# Swaps in a minibinder against Neoptera lysozyme

The target is a lysozyme from Neoptera, possibly a single domain of the protein.

Target sequence: MAASPKHYVWFLVYFCSLLIIIQGAKYVSNLGPLCMKCLCHASTSCNVSFGCQRGYCGPFYIPRHYWVDSGRVTLPDDDPDRDNAFADCSRDYMCSQKIVENYMAKWGMDCNRDGVTDCNDYAALLFYGKDECEKSLSSTNFGRRYATCNPSSGIPLLV

Starting minibinder: QPISSSYFKNPKFYQIYLELERRYSQLKRSMSSSGSSSSEELEEELEEIDDAYERFFAAVEKQ

Folding the sequences together gives this model.
């Protein structure tokens, strides 16, 4: 039985709406709550009152160039061209989580070449950035703090 | 992680960044020398340096 023209149009509108919703979703594999917690722990001990130091802001210790590469996420009703839009979003815990989620959605990759993209890769992406994330975290204070928070990481600790 | 010179398209921006890093390092040494008790004056200088970093990186984004 062929569908009428009106039913076909309704299916197309419904299907297109689902595609728009799916394309707008920010799903990042292996970037779960424990991973996010360990990323901010390694950065600032998840200090929501961190403010800014040396151009790095908020509990995830985000620099402006990272925010730019994430798509310049802002607080609701803010303007990404406003000078303080970066700092205000980075200092807000929920807004800064969106910065990290967007960054990992855009630039996530298997940085350590272990065959999966997981929190170890996201830690390297947060600390080194998308162009240098193959560098080891083992000798860094960030890496030690991350490994302490996420003991299943398998990153060797250095004294 | 320190920002590499390749991030700065204009070499004058890289020189400004290095000067900010020098000022910050000097301030951190001064704070350590004062016996780890920060005076109000050192905290104000730290805030001024942090404001300078924020304005600087906003300018770099527009390059």
């Amino acid at each position: 039985m062929a569908a009428s023209p009106k039913h076909y149009v309704w299916f197309l509108v419904y299907f297109c709406s689902l595609l728009i919703i799916i394309q707008g979703a920010k799903y990042v594999s292996n970037l779960g709550p424990l991973c996010m917690k360990c990323l901010c722990h390694a950065s600032t001990s998840c200090n929501v009152s961190f403010g800014c130091q040396r151009g790095y802001c908020g509990p995830f210790y985000i620099p402006r160039h990272y925010w730019v590469d994430s798509g310049r996420v802002t607080l609701p009703d803010d303007d990404p061209d406003r000078d303080n839009a970066f700092a205000d979003c980075s200092r807000d815990y929920m807004c800064s989580q969106k910065i990290v989620e967007n960054y990992m959605a855009k630039w996530g990759m298997d940085c350590n070449r272990d065959g999966v993209t997981d929190c170890n890769d996201y830690a390297a992406l947060l600390f080194y950035g998308k162009d240098e994330c193959e560098k080891s975290l083992s000798s860094t204070n960030f890496g030690r703090r991350y490994a302490t928070c996420n003991p299943s990481s398998g990153i060797p600790l250095l004294v | 992680q320190p920002i590499s010179s390749s991030y700065f398209k204009n070499p004058k921006f890289y020189q400004i960044y290095l000067e900010l890093e020098r000022r910050y390092s000097q301030l951190k040494r001064s704070m350590s020398s004062s016996g780890s008790s920060s005076s109000e004056e050192l905290e104000e200088e730290l805030e001024e340096i942090d404001d300078a970093y924020e304005r600087f990186f906003a300018a770099v984004e527009k390059q």

All structures and binding changes here are computed predictions, not laboratory measurements.

## Step 1: Glu54 to Asp

The Glu54 to Asp mutant is predicted to bind less avidly than the starting design. In the binder's second helix, Glu54 rests against target Cys52, whereas the Asp variant has no reliable placement on the target. Asp keeps the charge but is one carbon shorter, so reach may matter here. The starting sequence remains the working design.

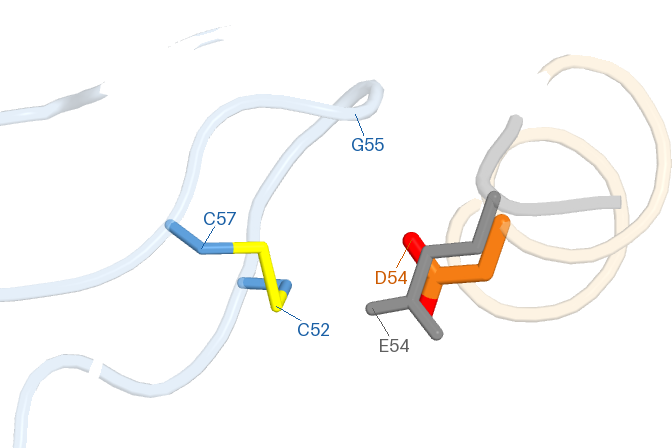
Glu54 to Asp beside target Cys52, Gly55 and Cys57, with the old side chain gray, the new one orange and target residues blue. Dashes in these pictures mark polar contacts in a single prediction; only those that persist from model to model count as bonds in the text.

## Step 2: Gln1 to Met

Modelling Gln1 to Met suggests essentially unchanged binding. At the tip of the binder's N-terminal loop, Gln1 touches target Phe127 and hydrogen bonds through its backbone to target Tyr56. Met keeps both and adds packing against target Tyr56 and Pro63. The extra contact brings no clear benefit, and Gln stays.

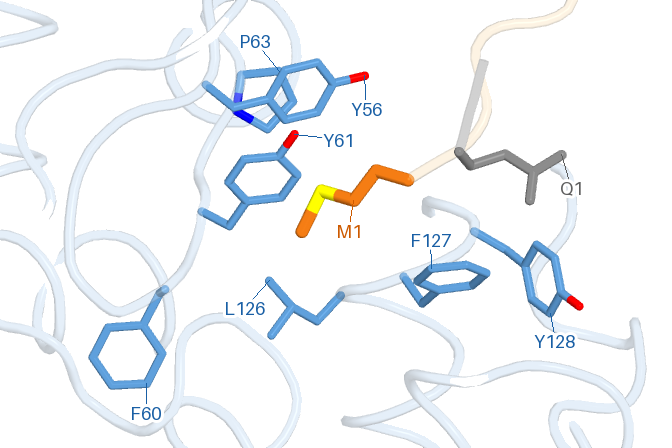
Gln1 to Met among target Tyr56, Pro63 and Phe127.

## Step 3: Ser4 to Lys

Ser4 to Lys is predicted to improve binding. Ser4, in the same loop, has no lasting contact with the target. The longer, positively charged Lys reaches target Glu132, lying against it and forming a salt bridge, which plausibly explains the gain. Lys4 joins the working design.

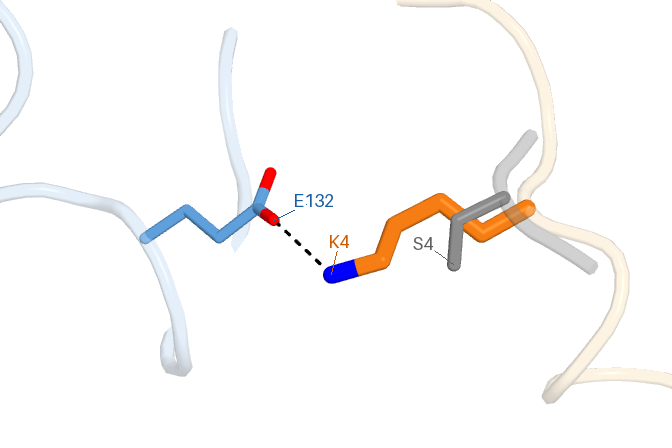
Ser4 to Lys with target Glu132.

## Step 4: Ser6 to Lys

In predicted binding, the Ser6 to Lys variant is impaired. Neither side chain holds a contact with the target from this loop position, and binder Gln1 loses its packing on target Tyr128. The new charge finds no steady partner and may disturb the loop instead. Ser6 is kept.

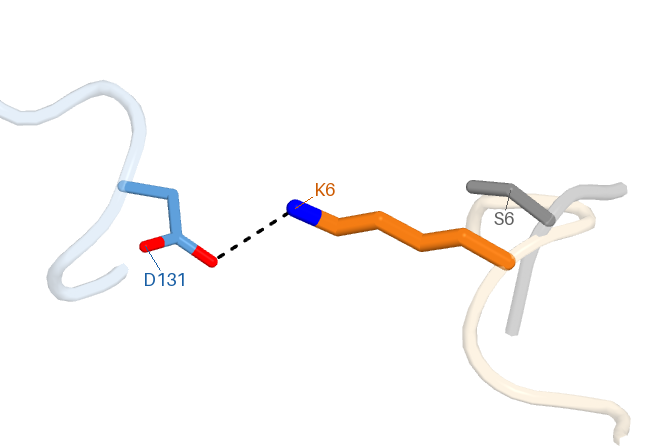
Ser6 to Lys near target Asp131.

## Step 5: Gln1 to Met

With Lys4 now present, the Gln1 to Met mutant is expected to bind more avidly than the working design. Gln1 here touches target Tyr128. Met keeps that contact and the backbone hydrogen bond to target Tyr56, and also settles against target Pro63, His65, Tyr66 and Gly129. Its backbone gains a hydrogen bond with that of target Phe127.

A flexible, nonpolar side chain suits this largely aromatic pocket. The fit seems to outweigh binder Lys4 approaching the like-charged target Lys135, and binder Asp50 and Glu54 losing touch with target Gln53 and Cys52, respectively. The contrast with step 2 suggests that Lys4 changes how the loop sits. Met1 is carried forward.

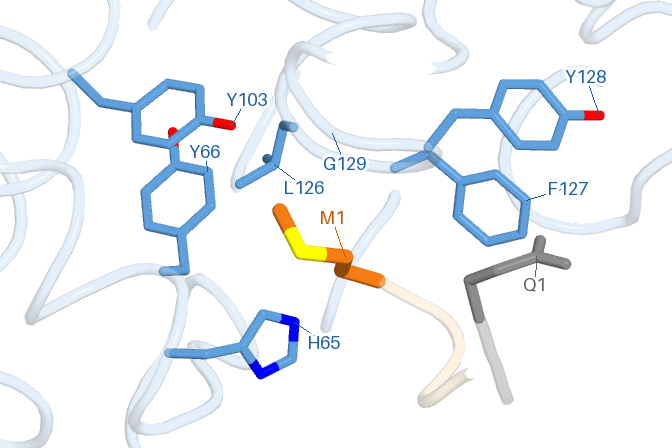
Gln1 to Met among target His65, Tyr66, Phe127, Tyr128 and Gly129.

## Step 6: Ile3 to Leu

Modelling Ile3 to Leu suggests much poorer binding. Ile3 lies against target Tyr56 from the N-terminal loop, while the Leu variant cannot be placed with confidence. The two are equally large and similarly nonpolar, so shape is the likely issue: Ile branches next to the backbone and may both stiffen the loop and fit better. Ile3 stays.

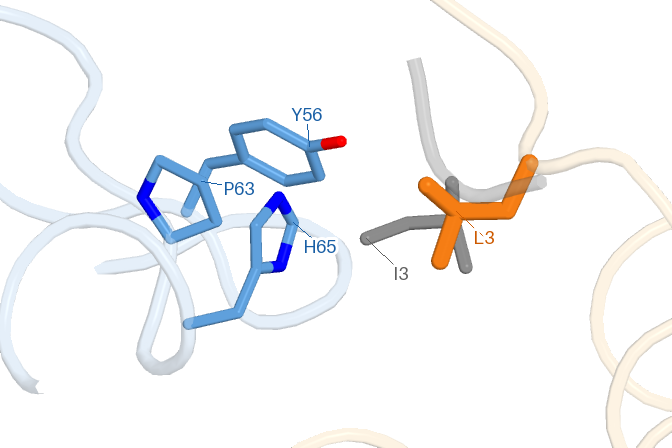
Ile3 to Leu beside target Tyr56, Pro63 and His65.

## Step 7: Tyr53 to Lys

Tyr53 to Lys sharply weakens predicted binding. From the binder's second helix, Tyr53 lies against target Arg54; with Lys, no dependable complex emerges. An aromatic ring is a good partner for arginine's flat, charged end, and Lys probably replaces that pairing with repulsion. The swap is dropped.

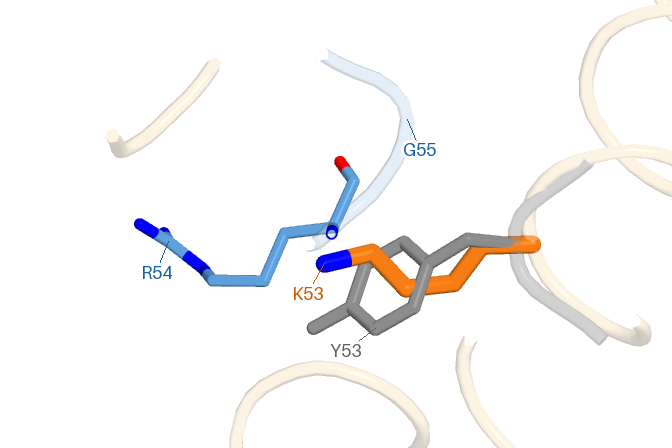
Tyr53 to Lys, laid onto the working design's pose, with target Arg54 and Gly55.

## Step 8: Tyr7 to Ser and Ala58 to Asp

The variant combining Tyr7 to Ser with Ala58 to Asp is severely impaired in predicted binding. Binder Tyr7, in the loop, leans on target His65, and Ala58, in the second helix, only grazes target Arg64. The double mutant has no trustworthy pose. Losing the ring or adding the charge could be responsible, and this step cannot separate them. Neither swap is kept.

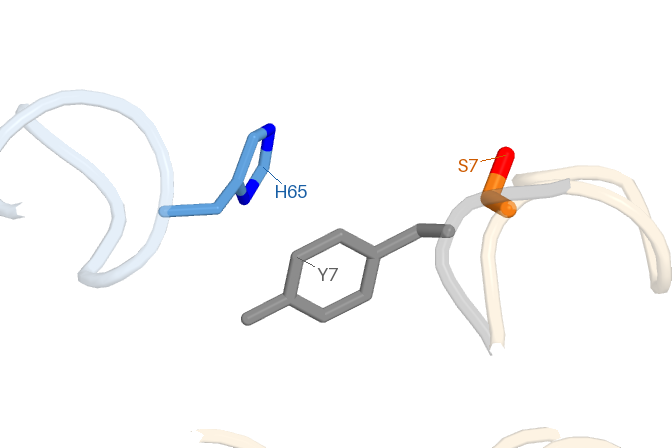
Tyr7 to Ser, laid onto the working design's pose, with target His65.

## Step 9: Tyr53 to Ile

The Tyr53 to Ile mutant is expected to bind far less avidly than the working design. Ile still touches target Arg54, but binder Phe57 comes away from target Gly55. Binder Glu54 regains target Cys52 and Lys4 moves clear of target Lys135, without rescuing the result. Together with step 7, this suggests that Arg54 needs the flat ring rather than just any neighboring side chain. Tyr53 stays.

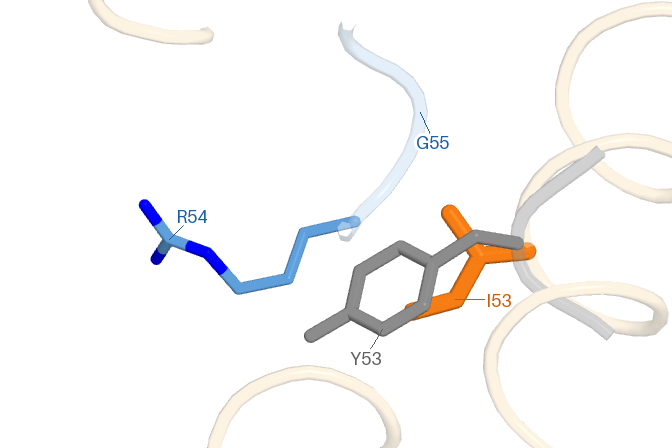
Tyr53 to Ile beside target Arg54 and Gly55.

## Step 10: Asp50 to Asn

Modelling Asp50 to Asn suggests better binding. Both side chains hydrogen bond from the binder's second helix to the backbone of target Arg54. Binder Glu54 recovers its contact with target Cys52, while binder Tyr24 loses a hydrogen bond to target Gln53. These shifts do not clearly explain the gain, though a neutral amide may be easier to bury than a charged acid. Asn50 enters the working design.

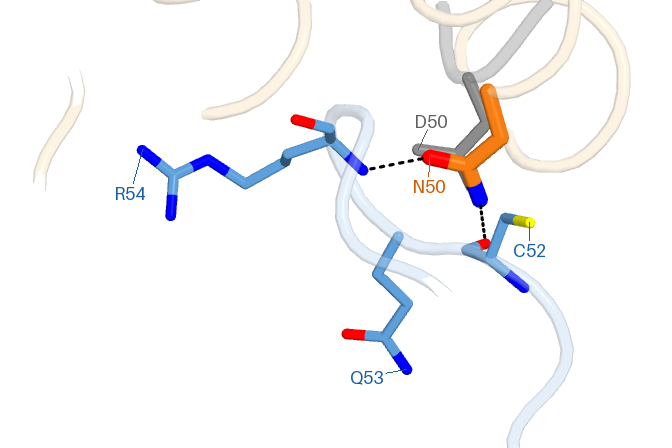
Asp50 to Asn with target Cys52, Gln53 and Arg54.

## Step 11: Met1 to Ser

Met1 to Ser is predicted to weaken binding greatly. Ser keeps the backbone bond to target Tyr56, and it touches target Phe127 and hydrogen bonds to its backbone. However, Met's packing on target Pro63, His65, Tyr66 and Gly129 is gone, so the small residue apparently leaves the pocket unfilled in this design. New contacts from binder Ile3 to target His65 and binder Tyr24 to target Gln53 do not compensate. Met1 stays.

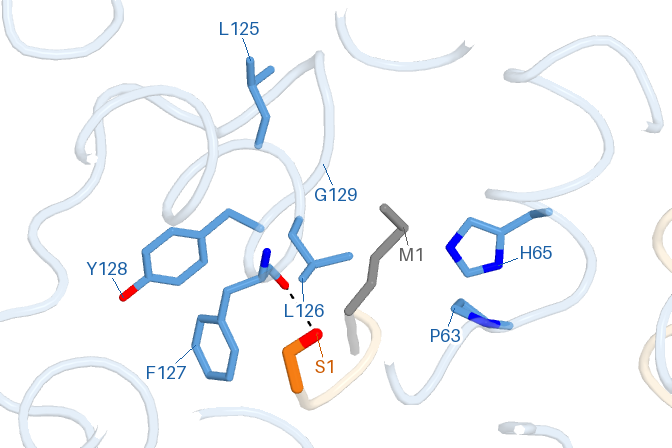
Met1 to Ser among target Pro63, His65, Phe127 and Gly129.

## Step 12: Tyr7 to Phe

Predicted binding for the Tyr7 to Phe variant is badly impaired. Phe lies on target His65 as Tyr does, and lacks only the hydroxyl. The losses appear at binder Met1, which gives up target His65 and Tyr66 and its backbone bond with target Phe127. The polar group may therefore help position the whole loop. Tyr7 is retained.

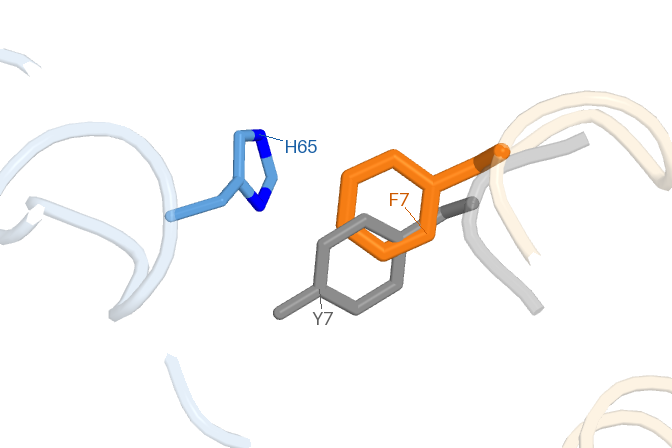
Tyr7 to Phe against target His65.

## Step 13: Met1 to Glu

The Met1 to Glu mutant is predicted to bind much less avidly than the working design. Glu merely touches target Phe127, losing Met's pocket contacts and backbone hydrogen bonds. Binder Ile3 also leaves target Tyr56, although binder Tyr24 regains its bond to target Gln53. Burying a negative charge among these rings is probably too costly. The swap is discarded.

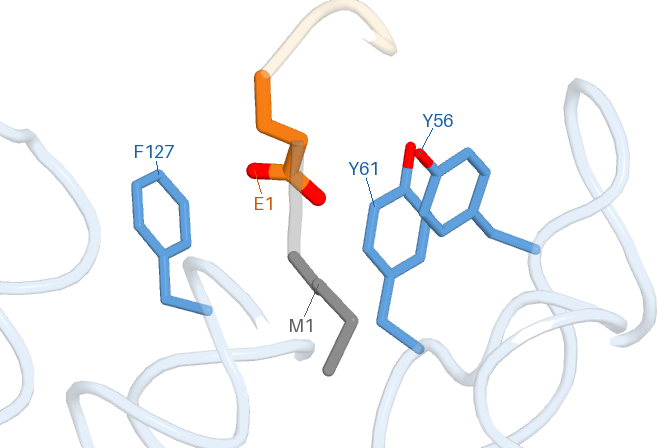
Met1 to Glu, with the old binder laid onto the new pose, near target Tyr56, Tyr61 and Phe127.

## Step 14: Glu54 to Met and Phe56 to Leu

Modelling Glu54 to Met together with Phe56 to Leu suggests better binding. Both sit in the binder's second helix. Glu54 touches only target Cys52, whereas Met extends over target Gly55, Cys57 and Phe86 as well, a nonpolar patch suited to a long, uncharged side chain. Binder position 56 has no consistent target contact as Phe or Leu, and binder Lys4 loses its salt bridge to target Glu132.

Met54 is the likelier source of the gain, but neither swap is tested alone. Both are carried forward.

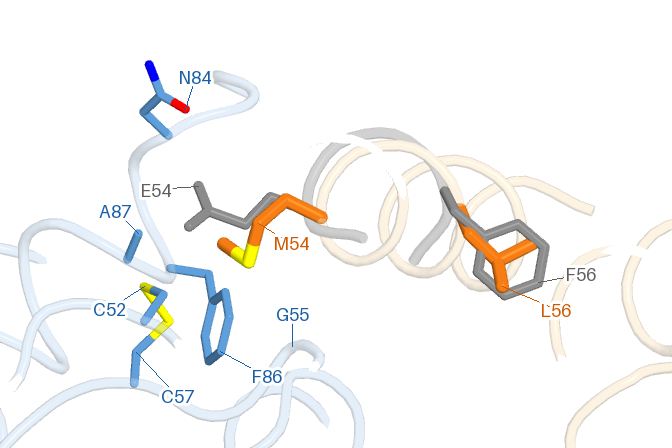
Glu54 to Met and Phe56 to Leu, with target Cys52, Gly55, Cys57 and Phe86.

## Step 15: Met1 to Ser

In the updated working design, Met1 to Ser has no appreciable effect on predicted binding. Ser gives up Met's contacts with target Tyr103, Tyr128 and Gly129, but this time stays against target Pro63, His65 and Tyr66. It keeps the backbone bonds to target Tyr56 and Phe127, adds one to target Leu126, and hydrogen bonds to target His65, as does the backbone of binder Pro2.

These bonds seem to replace the lost packing, unlike in step 11, though why distant helix swaps allow this is unclear. Met1 remains.

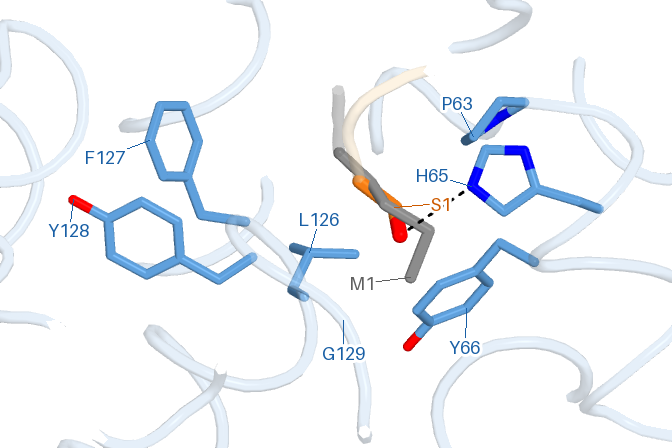
Met1 to Ser among target Pro63, His65, Tyr66, Leu126 and Phe127.

## Step 16: Tyr7 to His

Predicted binding for the Tyr7 to His variant is about unchanged. Tyr7 by now hydrogen bonds to target His65 as well as resting on it. His keeps only the packing, while binder Lys4 recovers its salt bridge to target Glu132. A polar ring may be enough here, although Phe was tested in an earlier design, so the comparison is imperfect. Tyr7 stays.

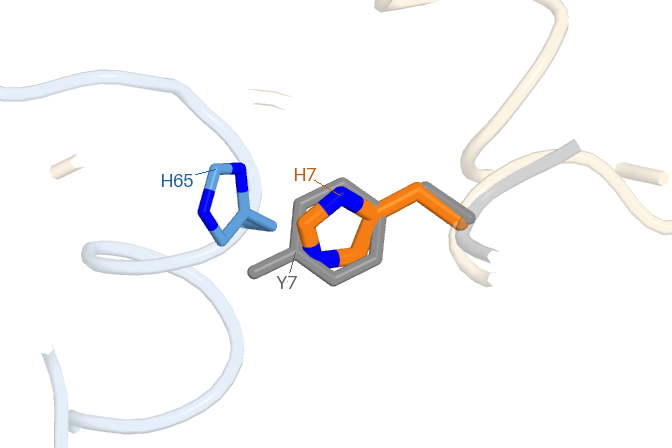
Tyr7 to His against target His65.

## Step 17: Pro2 to Ser

The Pro2 to Ser mutant is expected to bind far less avidly than the working design. Pro2 only brushes target Tyr56, His65, Phe127 and Tyr128, and Ser makes no stable contact. The binder shifts on the target, and its Met1 loses target His65, Tyr66 and the backbone bond with target Phe127. Proline's rigidity probably holds the N-terminal loop in shape. Pro2 is kept.

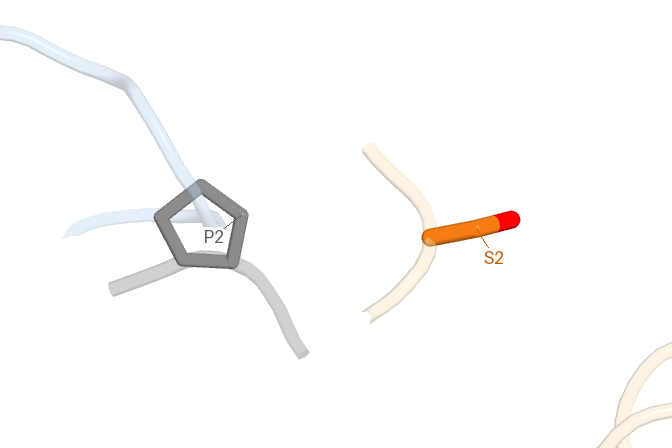
Pro2 to Ser, with the old binder laid onto the new pose and no target residue close enough to draw.

## Step 18: Phe57 to Arg

Modelling Phe57 to Arg suggests much poorer binding. From the binder's second helix, Phe57 covers target Gly55 and Arg64, while the Arg variant finds no convincing position on the target. The swap removes a nonpolar surface and puts a positive charge beside target Arg64, and both may hurt. It is not kept.

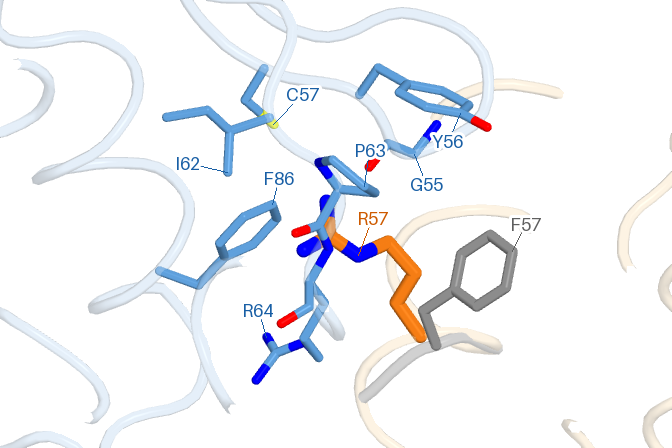
Phe57 to Arg, laid onto the working design's pose, with target Gly55, Arg64 and Phe86.

## Step 19: Phe57 to Met

Phe57 to Met leaves predicted binding roughly where it is. Met keeps the contact with target Arg64 but loses target Gly55. In the loop, binder Met1, Pro2 and Ile3 gain backbone hydrogen bonds to target Leu126, His65 and Tyr56, respectively. Set beside step 18, this suggests that a bulky nonpolar side chain suffices without being aromatic. Phe57 stays.

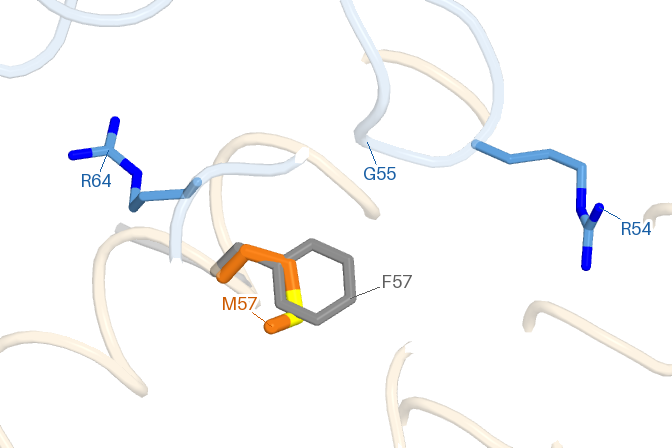
Phe57 to Met with target Arg54, Gly55 and Arg64.

## The resulting design

The best design overall is the one from step 14, carrying Gln1 to Met, Ser4 to Lys, Asp50 to Asn, Glu54 to Met and Phe56 to Leu. It is predicted to bind far better than the starting design, with a confidently modelled interface.

Final sequence: MPIKSSYFKNPKFYQIYLELERRYSQLKRSMSSSGSSSSEELEEELEEINDAYMRLFAAVEKQ

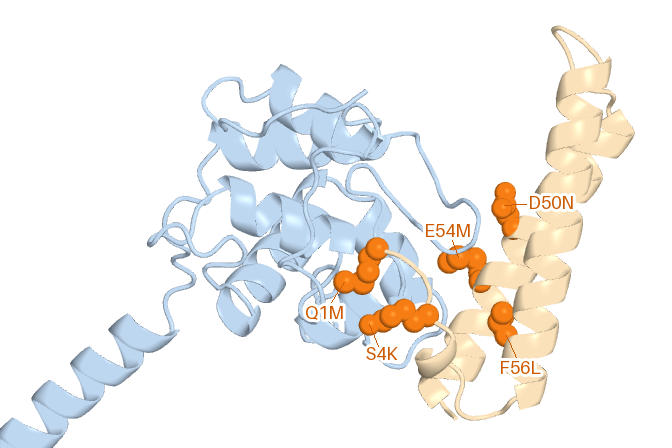
The final complex, with the target pale blue, the binder pale orange and side chains that differ from the start as orange spheres.

## What this target wants from a binder

The predictions favor a well-shaped N-terminal loop at the pocket formed by target Pro63, His65, Tyr66 and Tyr128, with backbone bonds to target Tyr56 and Phe127. Met is the most dependable choice at binder position 1, while Ser holds up only in one context. The loop does best with rigid Pro2, branched Ile3 and a polar ring, Tyr or His, at position 7. Lys4 helps when introduced, though its salt bridge to target Glu132 is absent from the final model.

Along the binder's second helix, the predictions favor neutral Asn50 and aromatic Tyr53 at target Arg54, and Phe or Met at position 57 against target Arg64. They probably also favor long, nonpolar Met54 over target Cys52, Cys57 and Phe86. The final model has salt bridges from binder Glu21 to target Arg54, binder Glu61 to target Arg64 and Arg72, and binder Lys62 to target Asp83, but no swap tests them.

The predictions argue against positive charges at binder positions 53 and 57, which face target arginines, and against Glu at position 1, Lys at 6 and Asp at 54. Conservative-looking swaps also need care, since Ile3 to Leu and Tyr7 to Phe both bring large predicted losses.